# Reading a nanobody interface on a DUF2190 family protein

A glycine sits in a surface loop of the target, a DUF2190 family protein from Eubacteriales, with no side chain to cover its backbone. Around it lie a proline, several amides and some charged residues, which form the site facing our nanobody. Nothing here is measured experimentally: all structures and binding effects are computational predictions.

Target sequence, possibly a single domain: MAKATFIQEGKIINFTAQKEIAYNDIVPIGNCVGVAAESIRVGSTGGVRMTGVYEMPAAAETMDVGDTLYWDNDNNYVTKTKGELTCIAGIAVSKKAGSGAGTVYCRIG

Starting nanobody: EVQLVESGGGVVQPGGSLRLSCVASRIDLIYNNMAWYRQTPGNQRDWLATIDVNGDTNYADSVKGRFTVSRDNAKNTVYLQMNSLRPEDTALYYCRDRNYNYWGQGTLVTVSS

The predicted pose of the binder on its target:
């Protein structure tokens, strides 16, 4: 039976930036996202939040609590439309009307 | 500076095959989702295929069954195997880092008699 070793709580991870990252940037990490807990220079390591609920820019789509949201790097918003997108931002935890651009509360993690 | 460099383009007859390569430098692809696009003059870039960090793939309907994306993380390289090529596949082919939005400069594929 394999064993695990506790390292840290995991709400914030150490992330080495391959691009300039500003505080509160939505940071794609593999198939998911984090939210920068600090500014991180290219090549430097800093904190990225991996849990929590964040107000994020959202596509002109109706969103309901529980909807899966994908991160769209081209448009810099979350969307229900997967298409060719690969990063899941999280789930919607607020409603959003579809009549225009706006924001939605997204639980990441 | 981060670079993505595509290669393997060329001229091929209909029904032929080509394998494109995308080699990354100054960025580790092991942590990034990668994609292939193509562009014809006067049009926007069309998405073709994506391969994620777990090796899971997704394809546009127009190329499903003919194109295969793969990755070799040890070589920091992503491939696009293109089979059963058609004249409408003629385009400039780009690879893209989906996590940081880096693009290559493209490699030209021409499918003609």
């Amino acid at each position: 039976m394999a064993k695990a070793t506790f390292i840290q709580e995991g709400k914030i991870i150490n992330f080495t930036a391959q691009k300039e990252i500003a505080y509160n940037d939505i940071v794609p990490i593999g198939n998911c996202v984090g939210v920068a807990a600090e500014s991180i220079r290219v090549g430097s390591t800093g904190g990225v939040r991996m849990t929590g609920v964040y107000e994020m820019p959202a596509a002109a789509e109706t969103m309901d609590v529980g909807d899966t949201l994908y991160w769209d790097n081209d448009n810099n918003y979350v969307t229900k439309t997967k298409g060719e997108l690969t990063c899941i931002a999280g789930i919607a935890v607020s409603k959003k009307a579809g009549s225009g651009a706006g924001t939605v509360y997204c639980r990441i993690g | 500076e981060v670079q993505l460099v595509e290669s393997g383009g060329g001229v091929v007859q209909p029904g032929g095959s080509l394998r494109l390569s995308c080699v990354a430098s100054r960025i580790d692809l092991i942590y990034n989702n990668m994609a292939w696009y193509r562009q014809t003059p006067g049009n926007q870039r069309d998405w073709l295929a994506t391969i994620d960090v777990n090796g899971d793939t997704n394809y546009a309907d127009s190329v499903k069954g003919r194109f295969t994306v793969s990755r070799d993380n040890a070589k920091n390289t992503v491939y696009l195997q293109m089979n059963s090529l058609r004249p409408e596949d003629t385009a400039l082919y780009y690879c893209r880092d989906r996590n940081y939005n880096y693009w290559g400069q493209g490699t030209l594929v021409t499918v003609s008699s």

Numbering is sequential along each chain, with no antibody scheme applied. The binder approaches the target's Gly30 and its surroundings with its three variable loops (CDR1, CDR2 and CDR3) and part of its framework. Every candidate is made from, and compared with, the best design so far, called the parent. Substitutions always refer to the binder.

## 1. Asn54→Gly

What does Asn54→Gly do to the predicted strength of the complex? Nothing notable. This CDR2 asparagine only grazes the target's Asn31, and glycine makes no lasting contact, so there seems little to lose. The parent stays.

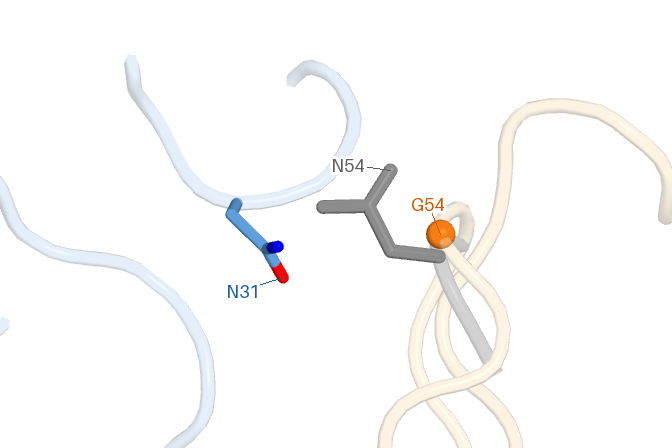
Asn54→Gly near target Asn31, with the old side chain in gray, the new in orange and target residues in blue. Each close-up shows one of several predicted models, with close polar atoms joined by dashes; only those that persist from model to model count as bonds in the text.

## 2. Asn99→Val

Is Asn99→Val a predicted gain, loss or wash? A loss. In CDR3, Asn99 rests against the target's Pro28, hydrogen-bonds to the backbone of Gly30 and uses its own backbone to bond with Asn73. The valine candidate cannot be placed reliably and is dropped. Valine has no amide, which may leave the exposed target backbone without a partner.

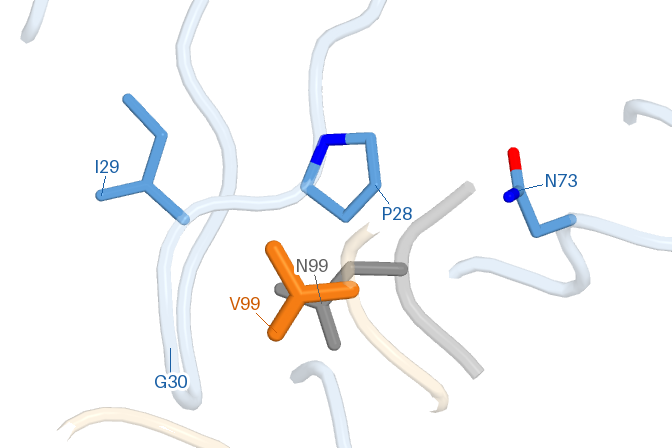
Asn99→Val with target Pro28, Ile29, Gly30 and Asn73.

## 3. Asn99→Leu

Is Asn99→Leu expected to strengthen or weaken the complex? To weaken it. Leucine is closer to asparagine in shape, yet again no dependable binding arrangement emerges. Both results suggest that the target's Gly30 needs a polar partner here, and Asn99 stays.

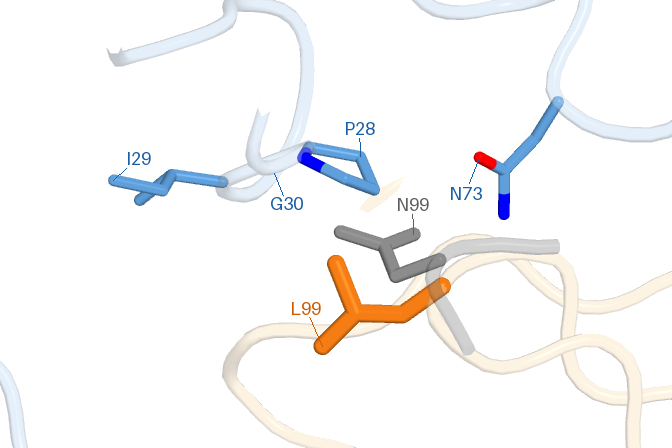
Asn99→Leu with target Pro28, Ile29, Gly30 and Asn73.

## 4. Asn54→Ile

Does Asn54→Ile make a better binder in the model? No, it is about the same. Isoleucine brushes the target's Asn31 just as asparagine does. Hydrogen bonds from binder Tyr31 to target Gly30 and from binder Asn101 to target Asn73 disappear at no evident net cost. Position 54 looks tolerant, and the parent stays.

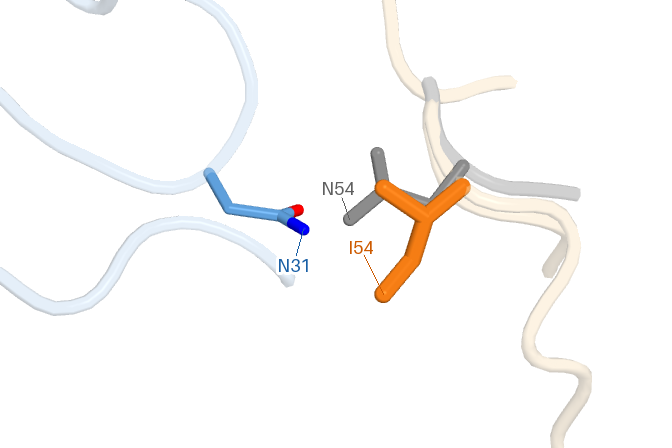
Asn54→Ile beside target Asn31.

## 5. Asp52→Gln/Arg96→Tyr

With Asp52→Gln/Arg96→Tyr, is the binder predicted to become less sticky? Yes, less sticky. In the parent, Asp52 of CDR2 hydrogen-bonds to the target's Asn31, and Arg96 of CDR3 forms a salt bridge with its Asp74. The candidate, stripped of both charges, has no trustworthy placement and is set aside. Either substitution could be responsible.

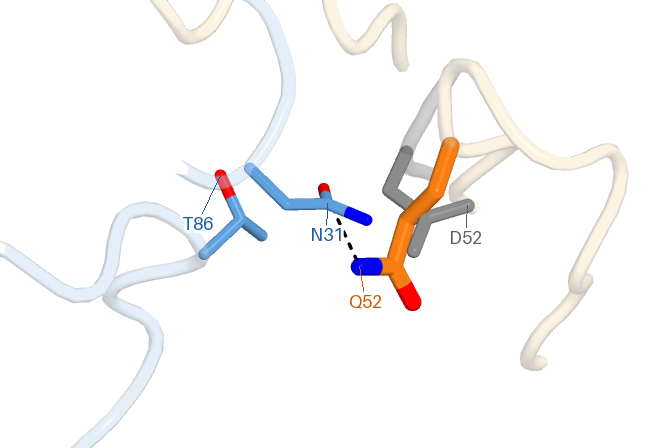
Asp52→Gln with target Asn31 and Thr86.

## 6. Tyr100→Leu

What is the computed verdict on Tyr100→Leu? It is beneficial. The CDR3 tyrosine lies against the target's Gln18 and Lys19. Leucine keeps the Gln18 contact, and its backbone now hydrogen-bonds to Lys19, perhaps because a smaller side chain lets the loop settle differently. The gain comes despite lost hydrogen bonds from binder Tyr31 to target Gly30 and from binder Asn101 to target Asn73. This candidate becomes the parent.

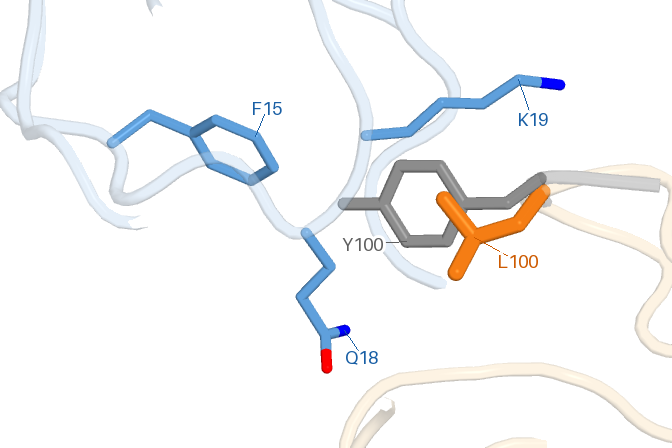
Tyr100→Leu with target Phe15, Gln18 and Lys19.

## 7. Ile30→Glu

What does Ile30→Glu do to the modelled strength of the complex? Very little. Neither residue at this CDR1 position keeps in touch with the target, which probably explains why trading a hydrophobic side chain for a charged one goes unnoticed. It is not carried forward.

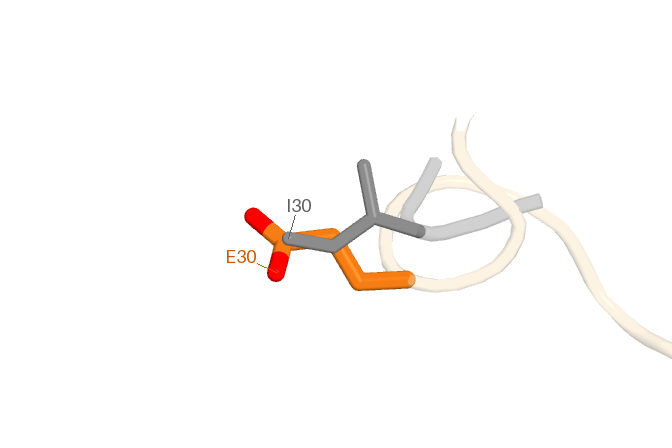
Ile30→Glu, with no target residue near enough to draw.

## 8. Tyr102→Arg

Does Tyr102→Arg come out as a predicted gain, loss or wash? A loss. Tyr102 in CDR3 leans on the target's Lys19, whereas arginine only skims Gln18. Binder Leu100 also loses its bond to Lys19, and contacts around the target's Asn73 and Asp74 rearrange. A positive charge plausibly suits the neighboring lysine less well than an aromatic ring does. Tyr102 stays.

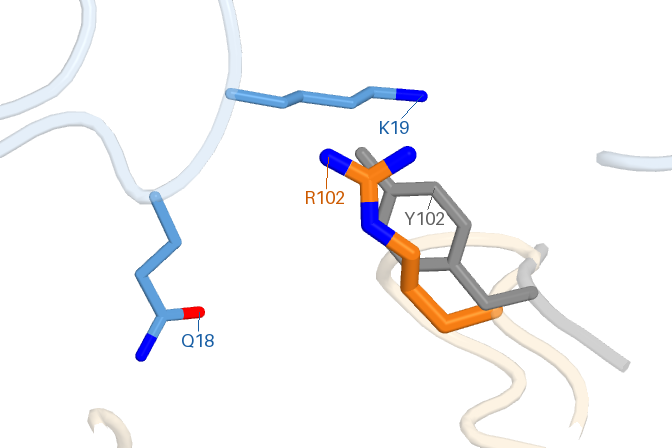
Tyr102→Arg with target Gln18 and Lys19.

## 9. Tyr31→Lys/Arg98→Lys

Does Tyr31→Lys/Arg98→Lys strengthen or weaken the modelled complex? It weakens it. Binder position 31, in CDR1, is marginal before and after. In CDR3, Arg98 bonds to the target's Asn73 through both backbone and side chain. Lysine keeps only the backbone bond there, but adds a salt bridge and a hydrogen bond with target Glu84. The contacts do not clearly explain the decline, and neither substitution is isolated. Both are dropped.

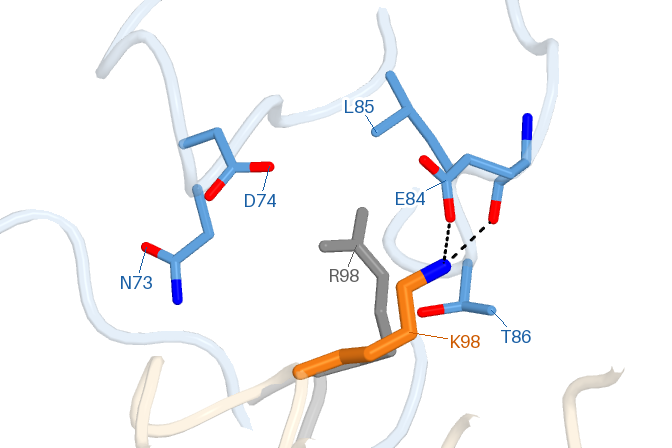
Arg98→Lys with target Asn73, Asp74, Glu84, Leu85 and Thr86.

## 10. Arg98→Ser

Is Arg98→Ser predicted to make a better binder? No, a worse one. Serine retains the backbone bond to the target's Asn73 but loses the side-chain bond, and a new backbone bond from binder Asn99 to Asn73 does not compensate. Arginine's reach and charge probably suit this acidic region, so it stays.

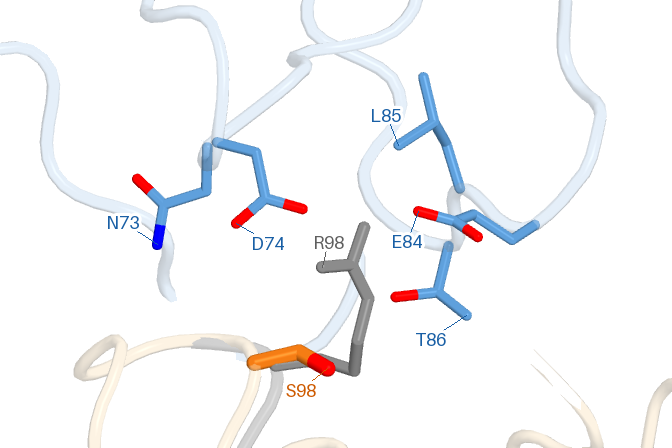
Arg98→Ser with target Asn73, Asp74, Glu84, Leu85 and Thr86.

## 11. Asn32→Ala/Asn101→Arg

Should we expect Asn32→Ala/Asn101→Arg to make the binder less sticky? No, about equally sticky. Alanine gives up a faint CDR1 contact with the target's Gln18. In CDR3, arginine turns a glancing contact into hydrogen bonds with target Asn73 and Asn76, while binder Arg98 loses its side-chain bond to Asn73. Binder Trp47, Thr50 and Asp52 gain contacts with target Gly83, Glu84 and Thr86, respectively. A busier interface brings no net benefit, and the parent stays.

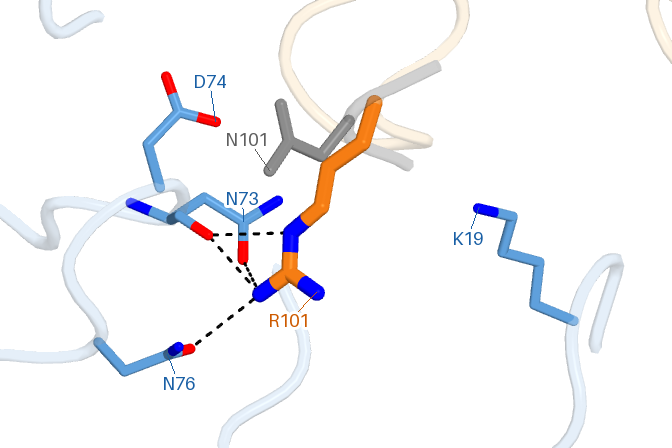
Asn101→Arg with target Lys19, Asn73, Asp74 and Asn76.

## 12. Asn33→Pro

What verdict does the prediction give Asn33→Pro? A favorable one. In CDR1, Asn33 hydrogen-bonds to the target's Gly30 backbone, Asn31 and Thr86. Proline surrenders those bonds and nestles against Gly30 and Thr86. Binder Trp47, Thr50 and Asp52 gain the same contacts as in candidate 11, so these alone are unlikely to explain the improvement. The compact ring may fit snugly and stiffen the loop. This is the new parent.

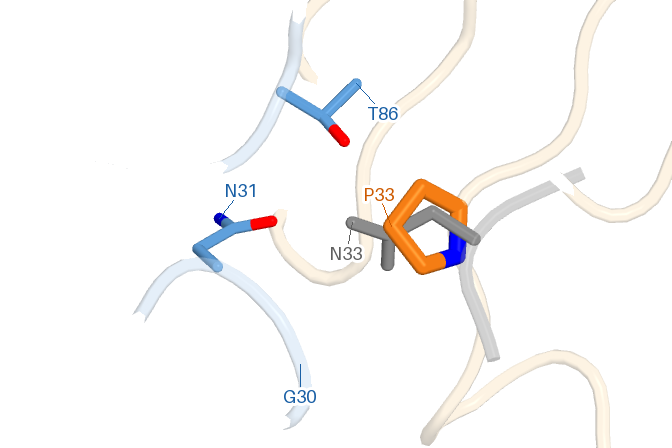
Asn33→Pro with target Gly30, Asn31 and Thr86.

## 13. Arg98→His/Asn99→Leu

What does Arg98→His/Asn99→Leu do to the computed strength of the complex? It weakens it greatly. In this parent, Arg98 bridges to the target's Asp74 and Glu84 as well as bonding to Asn73, and Asn99 still engages target Pro28 and Gly30. Replacing both leaves the binder's placement uncertain, plausibly because neighboring polar anchors go together. The pair is discarded.

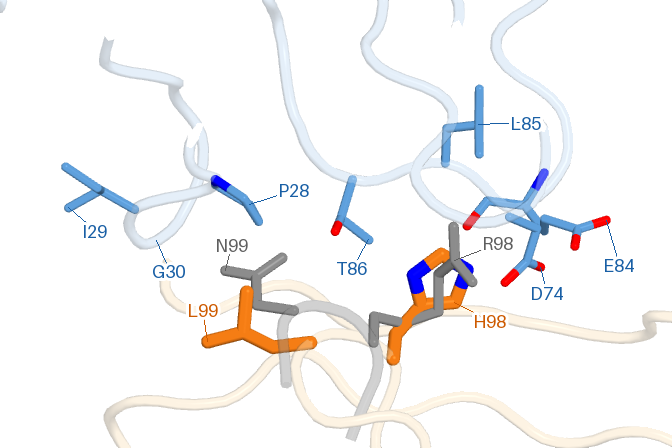
Arg98→His/Asn99→Leu with target Pro28, Ile29, Gly30, Asp74, Glu84, Leu85 and Thr86.

## 14. Arg98→His

Is Arg98→His alone a predicted gain, loss or wash? A large loss. Shorter and mostly uncharged, histidine makes only fleeting contact with the target's Asn73, Glu84 and Leu85, and the salt bridges vanish. This substitution is therefore damaging even with Asn99 intact. Arg98 stays.

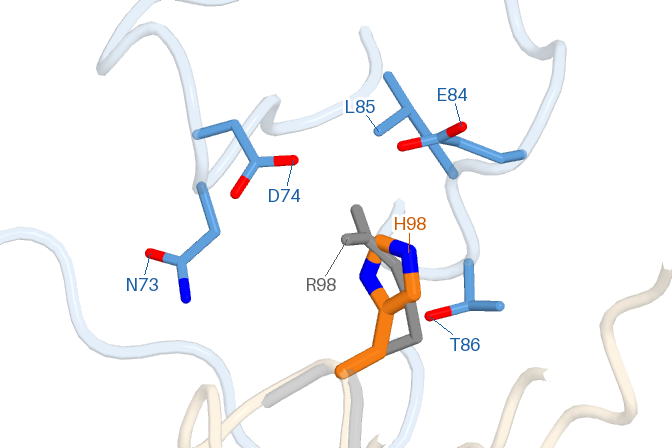
Arg98→His with target Asn73, Asp74, Glu84, Leu85 and Thr86.

## 15. Asp52→Ser/Tyr102→Asp

Is Asp52→Ser/Tyr102→Asp predicted to strengthen or weaken the complex? To weaken it severely. Serine loses Asp52's hydrogen bond to the target's Asn31 and its contact with Thr86. Asp102 replaces tyrosine's contact with target Lys19 by a salt bridge, while binder Arg98 loses its bridge to target Glu84. The new charge pair does not rescue the candidate, though the blame cannot be divided. Neither substitution is kept.

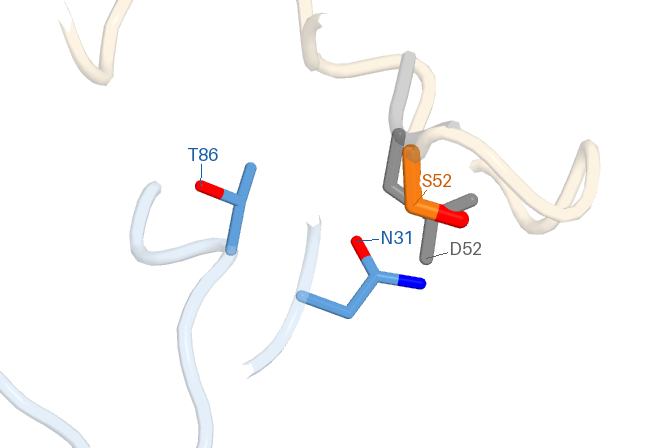
Asp52→Ser with target Asn31 and Thr86.

## 16. Leu100→Val

Does Leu100→Val improve the modelled binder? No, it makes it worse. Valine still meets the target's Gln18, but the backbone bond to Lys19 goes. Binder Tyr102 also leaves Lys19, and binder Arg96 and Arg98 lose their bridges to target Glu84. Valine's shorter side chain, branched next to the backbone, may shift CDR3 as a whole. Leu100 stays.

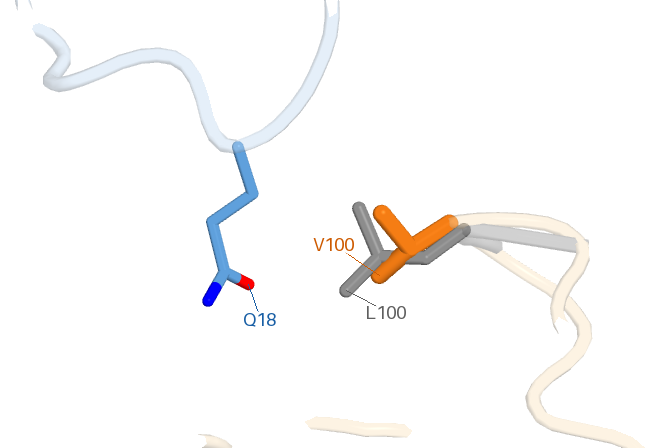
Leu100→Val beside target Gln18.

## 17. Pro33→Gln

With Pro33→Gln, does the predicted binding become less sticky? Yes, much less. Proline's fit against the target's Gly30 and Thr86 gives way to a complex that cannot be modelled reliably. Glutamine restores an amide, but may be too long and flexible for this spot. Pro33 stays.

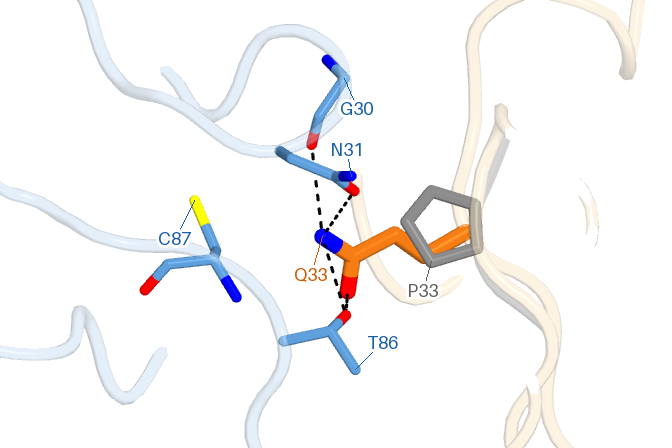
Pro33→Gln with target Gly30, Asn31, Thr86 and Cys87.

## 18. Asn32→Glu/Thr50→Ser

What is the modelled verdict on Asn32→Glu/Thr50→Ser? It is beneficial. CDR1 position 32 has no persistent target contact before or after. In CDR2, serine keeps threonine's hydrogen bond to the backbone of target Glu84 but, lacking the methyl group, loses contact with Thr86. The contacts do not explain the gain, and neither substitution can take sole credit. Both enter the new parent.

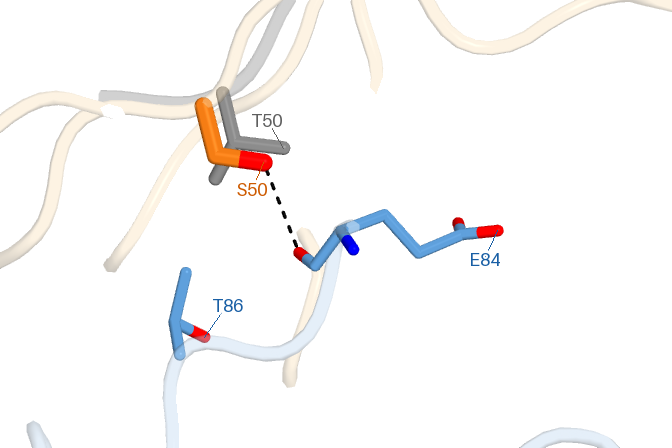
Thr50→Ser with target Glu84 and Thr86.

## 19. Pro33→Ile

What does Pro33→Ile do to the expected strength of the complex? It weakens it sharply. Isoleucine keeps contact with the target's Gly30 and Thr86 and also reaches Cys87. Although CDR3 gains some contacts, binder Trp47 leaves target Gly83, Asp52 leaves target Thr86, and Val53 loses its backbone bond to target Asn31. The extra bulk may push these neighbors away, so Pro33 stays.

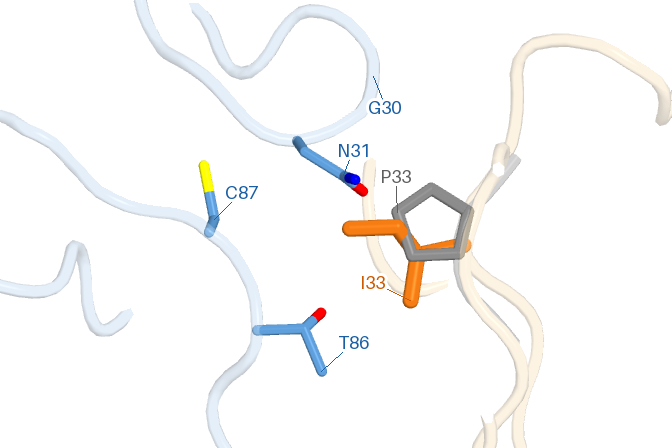
Pro33→Ile with target Gly30, Asn31, Thr86 and Cys87.

## The resulting design

Candidate 18 is the best overall, carrying Asn32→Glu/Asn33→Pro/Thr50→Ser/Tyr100→Leu. It is predicted to bind far better than the starting nanobody, with a confidently modelled interface.

Final sequence: EVQLVESGGGVVQPGGSLRLSCVASRIDLIYEPMAWYRQTPGNQRDWLASIDVNGDTNYADSVKGRFTVSRDNAKNTVYLQMNSLRPEDTALYYCRDRNLNYWGQGTLVTVSS

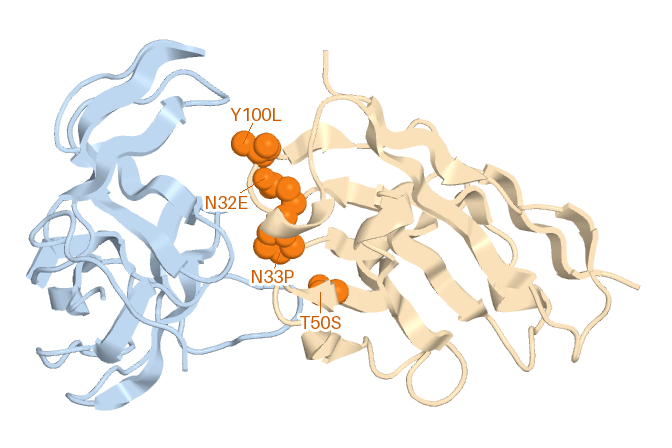
The final complex, with the target pale blue, the binder pale orange and side chains that differ from the start as orange spheres.

## What this target wants

Around the target's Asp74 and Glu84, the predictions favor long, positive side chains. Binder Arg96 and Arg98 bridge to both, and Arg98 also bonds to target Asn73. Binder Tyr37, Trp47, Ser50 and Asn58 support the target's Gly83–Glu84 stretch, though only position 50 among them is varied.

At the target's Gly30, they favor a compact proline at binder position 33 and an asparagine at 99 to bond with the backbone. Binder Asp52 and Val53 hold the adjacent Asn31, although Asp52 is only replaced in paired substitutions. At the target's Gln18 and Lys19, they favor leucine at binder position 100, over tyrosine or valine, and tyrosine at 102.

The predictions argue against glutamine or isoleucine at binder position 33, serine or histidine at 98, valine or leucine at 99, and arginine at 102. Binder positions 30 and 54 tolerate the substitutions tried. Added contacts alone are a poor guide, so check what each substitution does to its neighbors.